# Design review: a nanobody against a Strongyloidea HEAT repeat protein

The target is a HEAT repeat protein from Strongyloidea, possibly a single domain of it.

Target sequence: METFNRLTAMSRRDPDWFSNCPRKGELFKNIDRILADDRWEVQHQCIKFLQEAMPTFGSNLEYCVCYLMPNLVPKLGSSKITVRKISVQAIQTFLRQKPDALGPILKTLSNFLLTSTERATKTEVVREFPAMFIPELVQCDWSLFLDAMTKLMATSESESAECAAIAAKKLEVYLGKDTFNRLLSDLSASQQKDYMRFSKNIVIAAEPQAGGGVDS

Starting design, a 124-residue nanobody (VHH): QVQLQESGGGLVQAGGSLRLSCATSTHSSNIKSMAWFRQAPGKEREFVAVLLLRAGITDYANSVKNRFTISRDNAKNTVYLQMNSLKPEDTAVYYCAAADKLVLKAPPEEFDNWGQGTQVTVSS

In silico complex, binder last:
Amino acid sequence: METFNRLTAMSRRDPDWFSNCPRKGELFKNIDRILADDRWEVQHQCIKFLQEAMPTFGSNLEYCVCYLMPNLVPKLGSSKITVRKISVQAIQTFLRQKPDALGPILKTLSNFLLTSTERATKTEVVREFPAMFIPELVQCDWSLFLDAMTKLMATSESESAECAAIAAKKLEVYLGKDTFNRLLSDLSASQQKDYMRFSKNIVIAAEPQAGGGVDS
Amino acid sequence: QVQLQESGGGLVQAGGSLRLSCATSTHSSNIKSMAWFRQAPGKEREFVAVLLLRAGITDYANSVKNRFTISRDNAKNTVYLQMNSLKPEDTAVYYCAAADKLVLKAPPEEFDNWGQGTQVTVSS
């Protein structure tokens, strides 16, 4: 297996190297395998390569959605802090290049949160995911994220429920009240009730909004 | 009702490190958030760091991000502020604060209980 240090050096030296790579599909399949089941040191190097090389992928970014995100998103919950941090940076870099991939990534996140049995990993993913509330994505559709967070609030795990409530409150601050309330109103009555119950005890300082005439 | 006591302040050269401690009283069962604030002479009290005790979520002022770390002792009612790479601009009285709500990066008014403060002086 070729080391990711060599791939990173090739990417830096030749910005067109990826467009000229003859076996792109095999490269992504190998990366996906490493993210699923390899040593954390190799995973870190792999994600670092992705973060640095993604700006050169062009139209090949579509492969990242299909082959990489199902195993990359869970790395936000890695037991290794350095893997968590490089995973945040890689997903941010990807979403800056391809904002329309947010929907598929949120579907991947929702499926992971609903099906994974790794409680500590799920909780850490919920803690880290609000790092994706970047300016480039504020106009995107966040409804799947809010749906996933409010479903987690209904779980019996108090740490996970608090983390999900805080993530949803951060989304409210990020989107603004009007947009957020429209998303919330599309959810079930129990999901709306759960959010209201948790949010009254959460305080996050809001940035001044343009036209901030909404009174208490 | 909650009493907070800071310790660990002192004089240190620029580039040095200090660790502040905040001990809580026996009435701390309702505390959900613990924070550090600081106040330099002639300035307003400013947010430094916060920890949500159950959720484990932390947040930091931009001026201290990646240099300061808030944490707690799992066995004790003690919250710490590890301050690395200290600068003269970090010179201030540091206050521990507590709230019975989940408070993130917020003004001092959102915190119900305060310690008396500990002086940190960073010499150039």

The site combines a helical surface, including target Arg127, Ser158, Glu159, Glu162 and Ile166, with a strand running from Ile202 to Ala205. The nanobody's CDR2 loop lies against the helices, while its CDR3 loop pairs with the strand through backbone hydrogen bonds. Residues are numbered sequentially along each chain, without an antibody numbering scheme.

All structures here are computed, and every outcome is a prediction drawn from the modelled interface rather than a measurement. Each step makes replacements in the reference, meaning the best design so far, and is compared with it.

## CDR2 on the helices and CDR3 beside it

Step 1 changes Leu52 to Pro in CDR2. Versus the reference, predicted binding is far weaker. The leucine rests against target Ile166, whereas the proline variant cannot be placed reliably on the target. Proline restricts the backbone and lacks an amide hydrogen, so it may distort the loop. Leu52 stays.

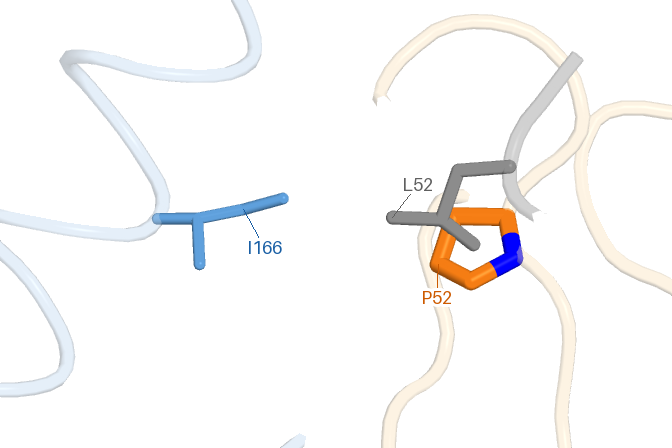
Binder Leu52 to Pro beside target Ile166, with the old side chain in gray, the new one in orange and the target in blue. The close-ups each come from a single predicted structure, whose polar contacts are dashed; the text counts only contacts that most of the models share.

Step 2 combines Arg54 to Glu in CDR2 with Leu104 to Phe in CDR3. The expected effect on affinity is severely detrimental. In the reference, Arg54 forms a salt bridge with target Glu162 and Leu104 lies against target Ile204; the variant has no dependable binding geometry. Charge repulsion at the acidic helix and crowding at the strand are both plausible, but the step cannot separate them. Neither replacement is kept.

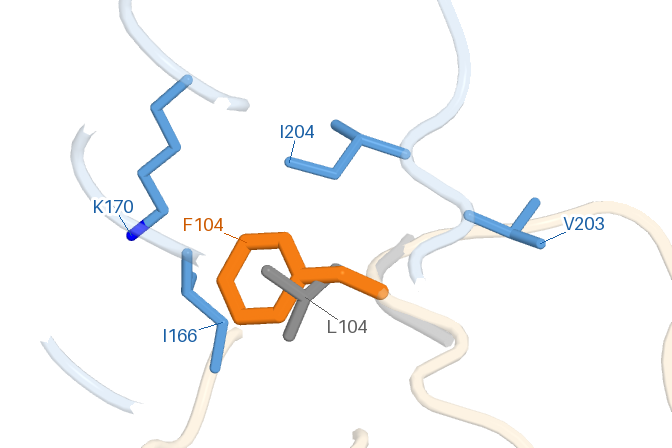
Binder Leu104 to Phe, superimposed on the reference pose, with target Ile166, Lys170, Val203 and Ile204.

Step 3 changes Leu52 to Ala. The interaction is predicted to keep about the strength of the reference. Alanine hardly reaches target Ile166, so the leucine's hydrophobic contact appears to contribute little. This suggests that proline's problem lies in the backbone more than in lost packing. The reference retains Leu52.

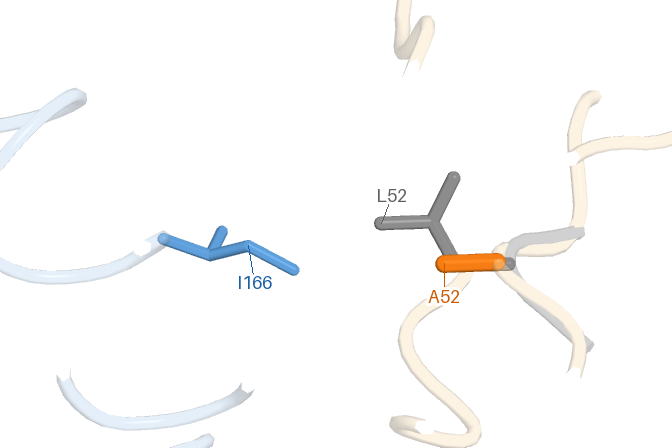
Binder Leu52 to Ala beside target Ile166.

Step 4 pairs Ala55 to Asp in CDR2 with Lys101 to Arg in CDR3. Modelled target engagement is greatly reduced relative to the reference. Beforehand, the Ala55 backbone hydrogen-bonds to target Arg127 and Lys101 contacts target Val203; afterwards, the complex is too uncertain to read. Aspartate may be repelled by target Glu159 and Glu162, although the arginine could also be responsible. Both are dropped.

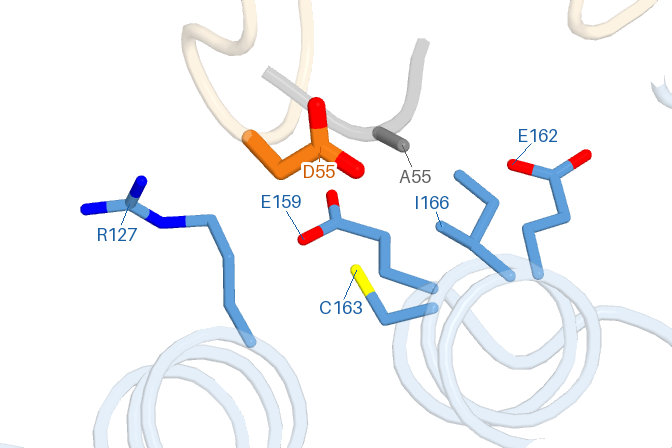
Binder Ala55 to Asp among target Arg127, Glu159, Glu162, Cys163 and Ile166.

Step 5 changes Ile57 to Pro in CDR2 and Leu102 to Phe in CDR3. Against the reference, computed binding is much weaker. Ile57 ordinarily leans on target Arg127 and Ile166, while Leu102 fits among target Glu162, Ile166 and Ile202. No convincing arrangement emerges for the variant. Either a constrained CDR2 backbone or an oversized ring between helix and strand could account for this, and the reference stands.

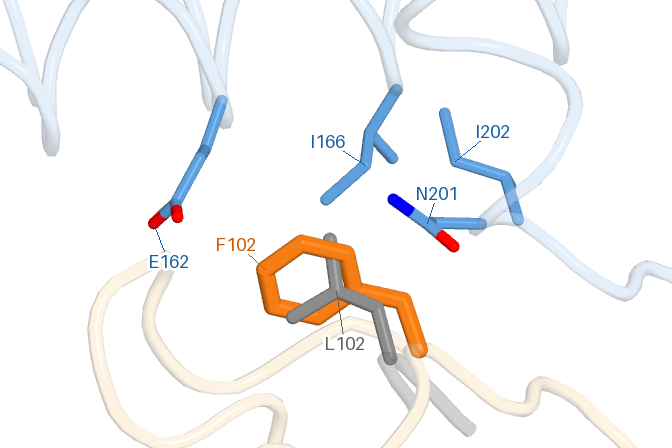
Binder Leu102 to Phe with target Glu162, Ile166, Asn201 and Ile202.

## CDR3 along the target strand

Step 6 changes Leu104 to Val. The predicted effect on affinity is detrimental. Both residues make a backbone hydrogen bond with target Val203 and touch target Ile204, so the contacts do not explain the loss. The shorter valine, which branches close to the backbone, may fit less snugly. Leu104 stays.

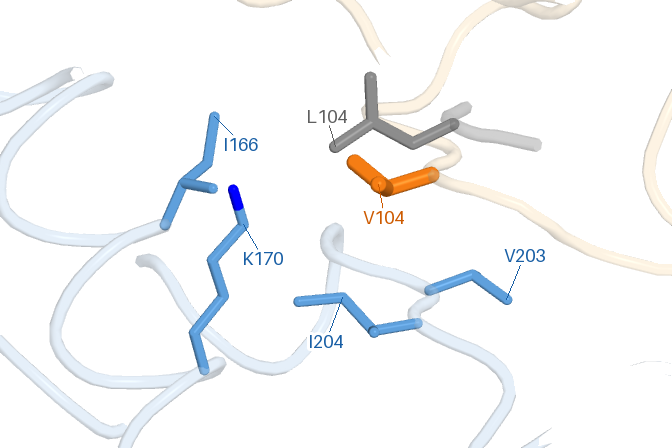
Binder Leu104 to Val with target Ile166, Lys170, Val203 and Ile204.

Step 7 combines Leu102 to Gly with Val103 to Leu. The modelled interaction loses a great deal of strength against the reference. Leu102 normally bridges helix and strand while its backbone bonds to target Asn201 and Val203, and binder Val103 also touches target Val203. The variant has no reliable placement. Removing the bridging side chain is a plausible cause, though this pair alone cannot establish it. Neither replacement carries forward.

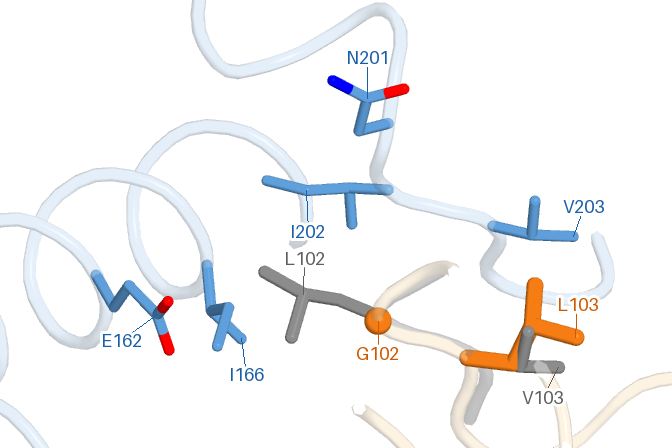
Binder Leu102 to Gly and Val103 to Leu, overlaid on the reference pose, with target Glu162, Ile166, Asn201, Ile202 and Val203.

Step 8 changes Val103 to Ile. Predicted target engagement is comparable to the reference. Both side chains are hydrophobic and beta-branched, as suits a strand, and both sit against target Val203. The extra carbon brings no evident advantage, so Val103 remains.

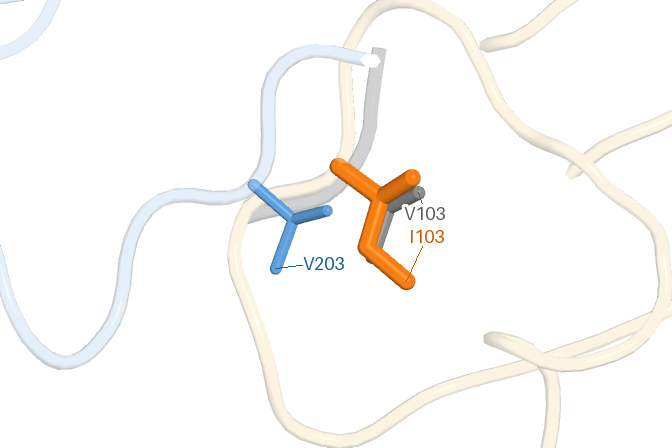
Binder Val103 to Ile beside target Val203.

Step 9 changes Lys105 to Gly. Versus the reference, predicted binding is stronger. Lys105 makes a backbone hydrogen bond with target Ala205; glycine only grazes that residue, and binder Leu104 bonds to it instead. Glycine's flexibility may let the loop pair more comfortably with the end of the strand. This variant becomes the reference.

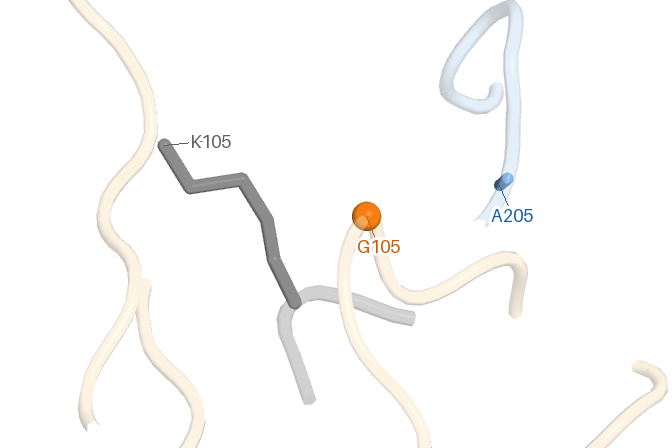
Binder Lys105 to Gly beside target Ala205.

## The loops around the acidic helix

Step 10 changes Ser29 to Pro in CDR1. Essentially no effect on affinity is expected. Neither residue holds a persistent contact with the target, which may be why the rigid ring is tolerated here. Ser29 stays.

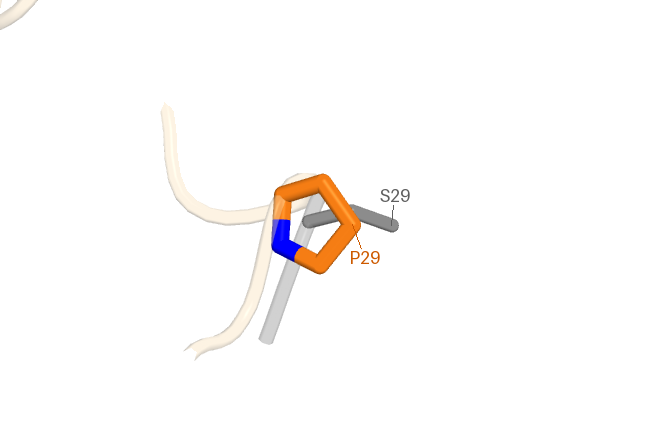
Binder Ser29 to Pro, with no target residue near enough to show.

Step 11 pairs Arg54 to Val in CDR2 with Ala99 to Ser in CDR3. The interaction is predicted to gain strength over the reference. Valine preserves the packing against target Ser158, Glu159 and Glu162 but gives up the salt bridge. Target Glu162 now pairs with binder Lys32 in CDR1 and contacts binder Ala55, while framework Asn62 gains a hydrogen bond to target Glu207.

The smaller valine may make room for these partners of Glu162. Binder position 99 has no lasting target contact before or after, but it could influence loop shape, so neither replacement can take the credit alone. Both enter the reference.

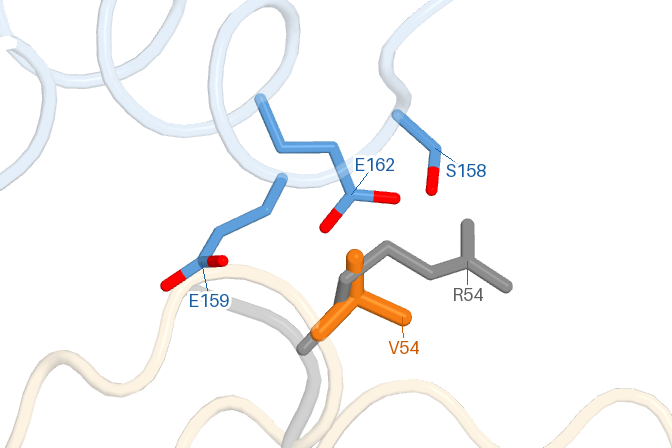
Binder Arg54 to Val with target Ser158, Glu159 and Glu162.

Step 12 changes Leu102 to Gly on its own. Computed target engagement is sharply reduced relative to the reference. Glycine has no side chain to place among target Glu162, Ile166 and Ile202, and no trustworthy complex is obtained. This replacement is therefore damaging without any change at binder position 103, probably because it empties a hydrophobic space and loosens the paired backbone. Leu102 is retained.

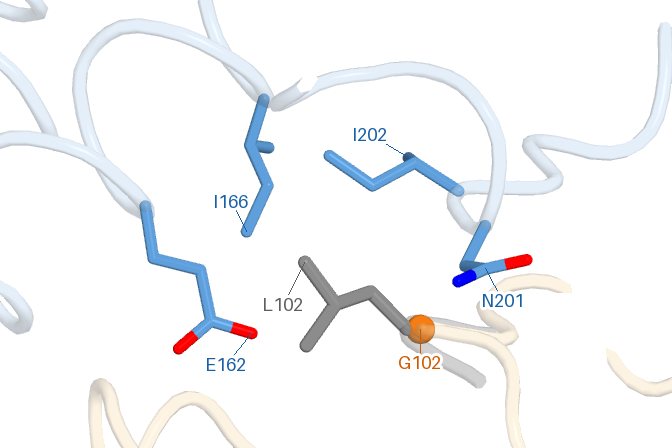
Binder Leu102 to Gly with target Glu162, Ile166, Asn201 and Ile202.

Step 13 changes Gly56 to Arg in CDR2. Compared with the reference, modelled binding is stronger. Glycine only brushes target Arg127, and arginine adds just a glancing contact with target Glu159, so direct contacts explain little. Longer-range attraction to the acidic helix is one possibility. Arg56 is carried forward.

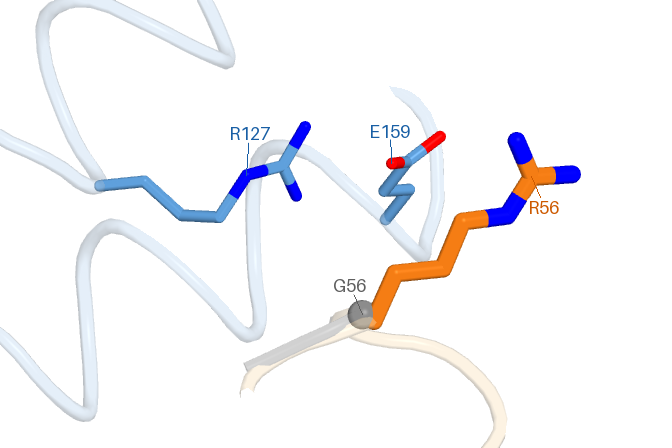
Binder Gly56 to Arg with target Arg127 and Glu159.

Step 14 changes Val54 back to Arg. No appreciable effect on affinity is predicted. Arginine recovers its salt bridge with target Glu162, while binder Lys32 and Ala55 lose their contacts with that residue. The two arrangements appear to be equivalent ways of engaging one carboxylate, which is further reason not to credit step 11 to valine alone. Val54 stays.

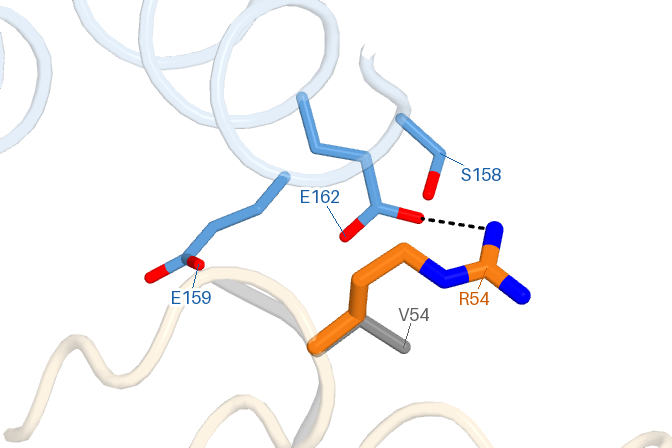
Binder Val54 to Arg with target Ser158, Glu159 and Glu162.

## Side chains facing the strand and helices

Step 15 combines Val54 to His with Leu104 to Ile. The computed interaction loses strength against the reference. Histidine only skims target Glu159 and Glu162, where valine packs against them, and binder Ala55 loses its contact with target Glu162. Isoleucine preserves the backbone bonds to target Val203 and Ala205 and the contact with target Ile204. The visible losses are in CDR2, but step 6 shows that position 104 can matter even with unchanged contacts, so either replacement may contribute. Neither is adopted.

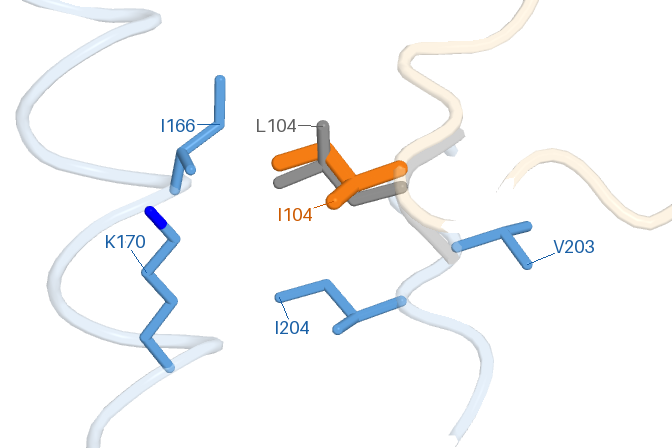
Binder Leu104 to Ile with target Ile166, Lys170, Val203 and Ile204.

Step 16 changes Lys101 to Leu and Leu104 to Trp, both in CDR3. Predicted target engagement falls far below the reference. Lys101 by now rests on target Asn201, as does its replacement. Tryptophan keeps the strand contacts and also reaches target Lys170, while binder Pro107 loses contact with target Ala205. The large ring may displace the following stretch of loop, or the lost lysine charge may matter. Both replacements are set aside.

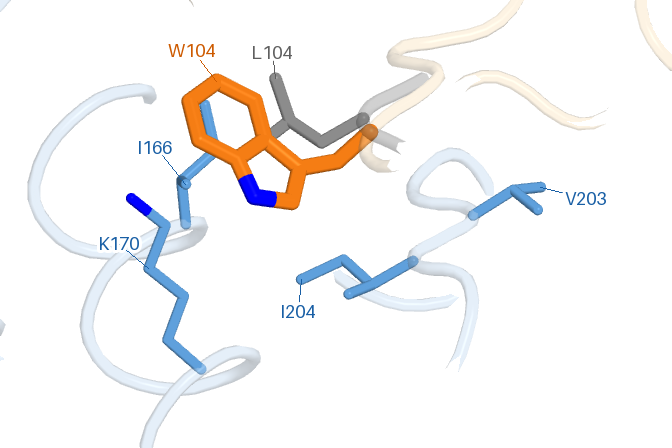
Binder Leu104 to Trp with target Ile166, Lys170, Val203 and Ile204.

Step 17 changes Arg56 to Ser. Versus the reference, expected binding is weaker. Both residues make only marginal contact with target Arg127 and Glu159, which leaves the difference unexplained by packing. Arginine's advantage over both glycine and serine is consistent with a useful positive charge near the acidic helix. Arg56 stays.

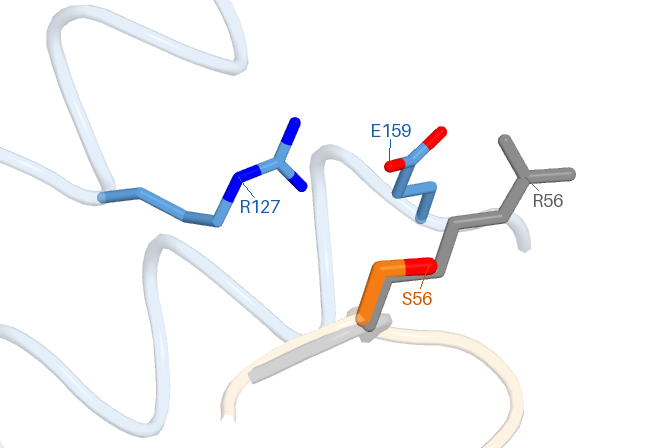
Binder Arg56 to Ser with target Arg127 and Glu159.

## The whole interface

The best design is the reference established in step 13. It carries Arg54 to Val, Gly56 to Arg, Ala99 to Ser and Lys105 to Gly. It is predicted to bind far more strongly than the starting design, and its interface is modelled with confidence.

Final sequence: QVQLQESGGGLVQAGGSLRLSCATSTHSSNIKSMAWFRQAPGKEREFVAVLLLVARITDYANSVKNRFTISRDNAKNTVYLQMNSLKPEDTAVYYCAASDKLVLGAPPEEFDNWGQGTQVTVSS

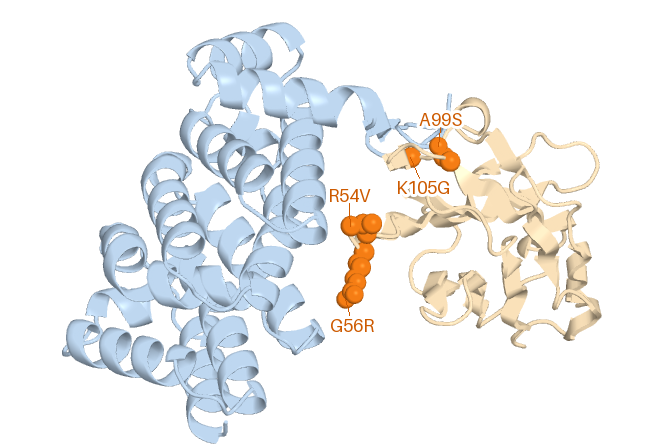
The final complex, with the target in pale blue, the binder in pale orange and side chains that differ from the start as orange spheres.

Along the strand, the predictions favor a CDR3 that pairs its backbone with target Asn201, Val203 and Ala205 and presents two medium-sized hydrophobic side chains. Binder Leu102 fills the space between helix and strand, and Leu104 covers target Ile204, with Lys101, Pro107 and Glu110 supplying further binder contacts. Binder position 103 accepts valine or isoleucine, and glycine is preferred to lysine at 105.

On the helices, they favor binder Ala55 and Ile57 against target Arg127, along with arginine at binder position 56. Target Glu162 can take its positive partner from either binder Arg54 or, with valine at 54, Lys32. Binder position 52 accepts leucine or alanine, and the separate value of Ser99 is unknown.

The predictions argue directly against proline at binder position 52, glycine at 102, valine at 104 and serine in place of Arg56. Acidic residues at 54 or 55, histidine at 54, proline at 57, aromatic rings at 102 or 104, isoleucine at 104 and replacements of Lys101 also warrant caution, although each is tested only alongside another change.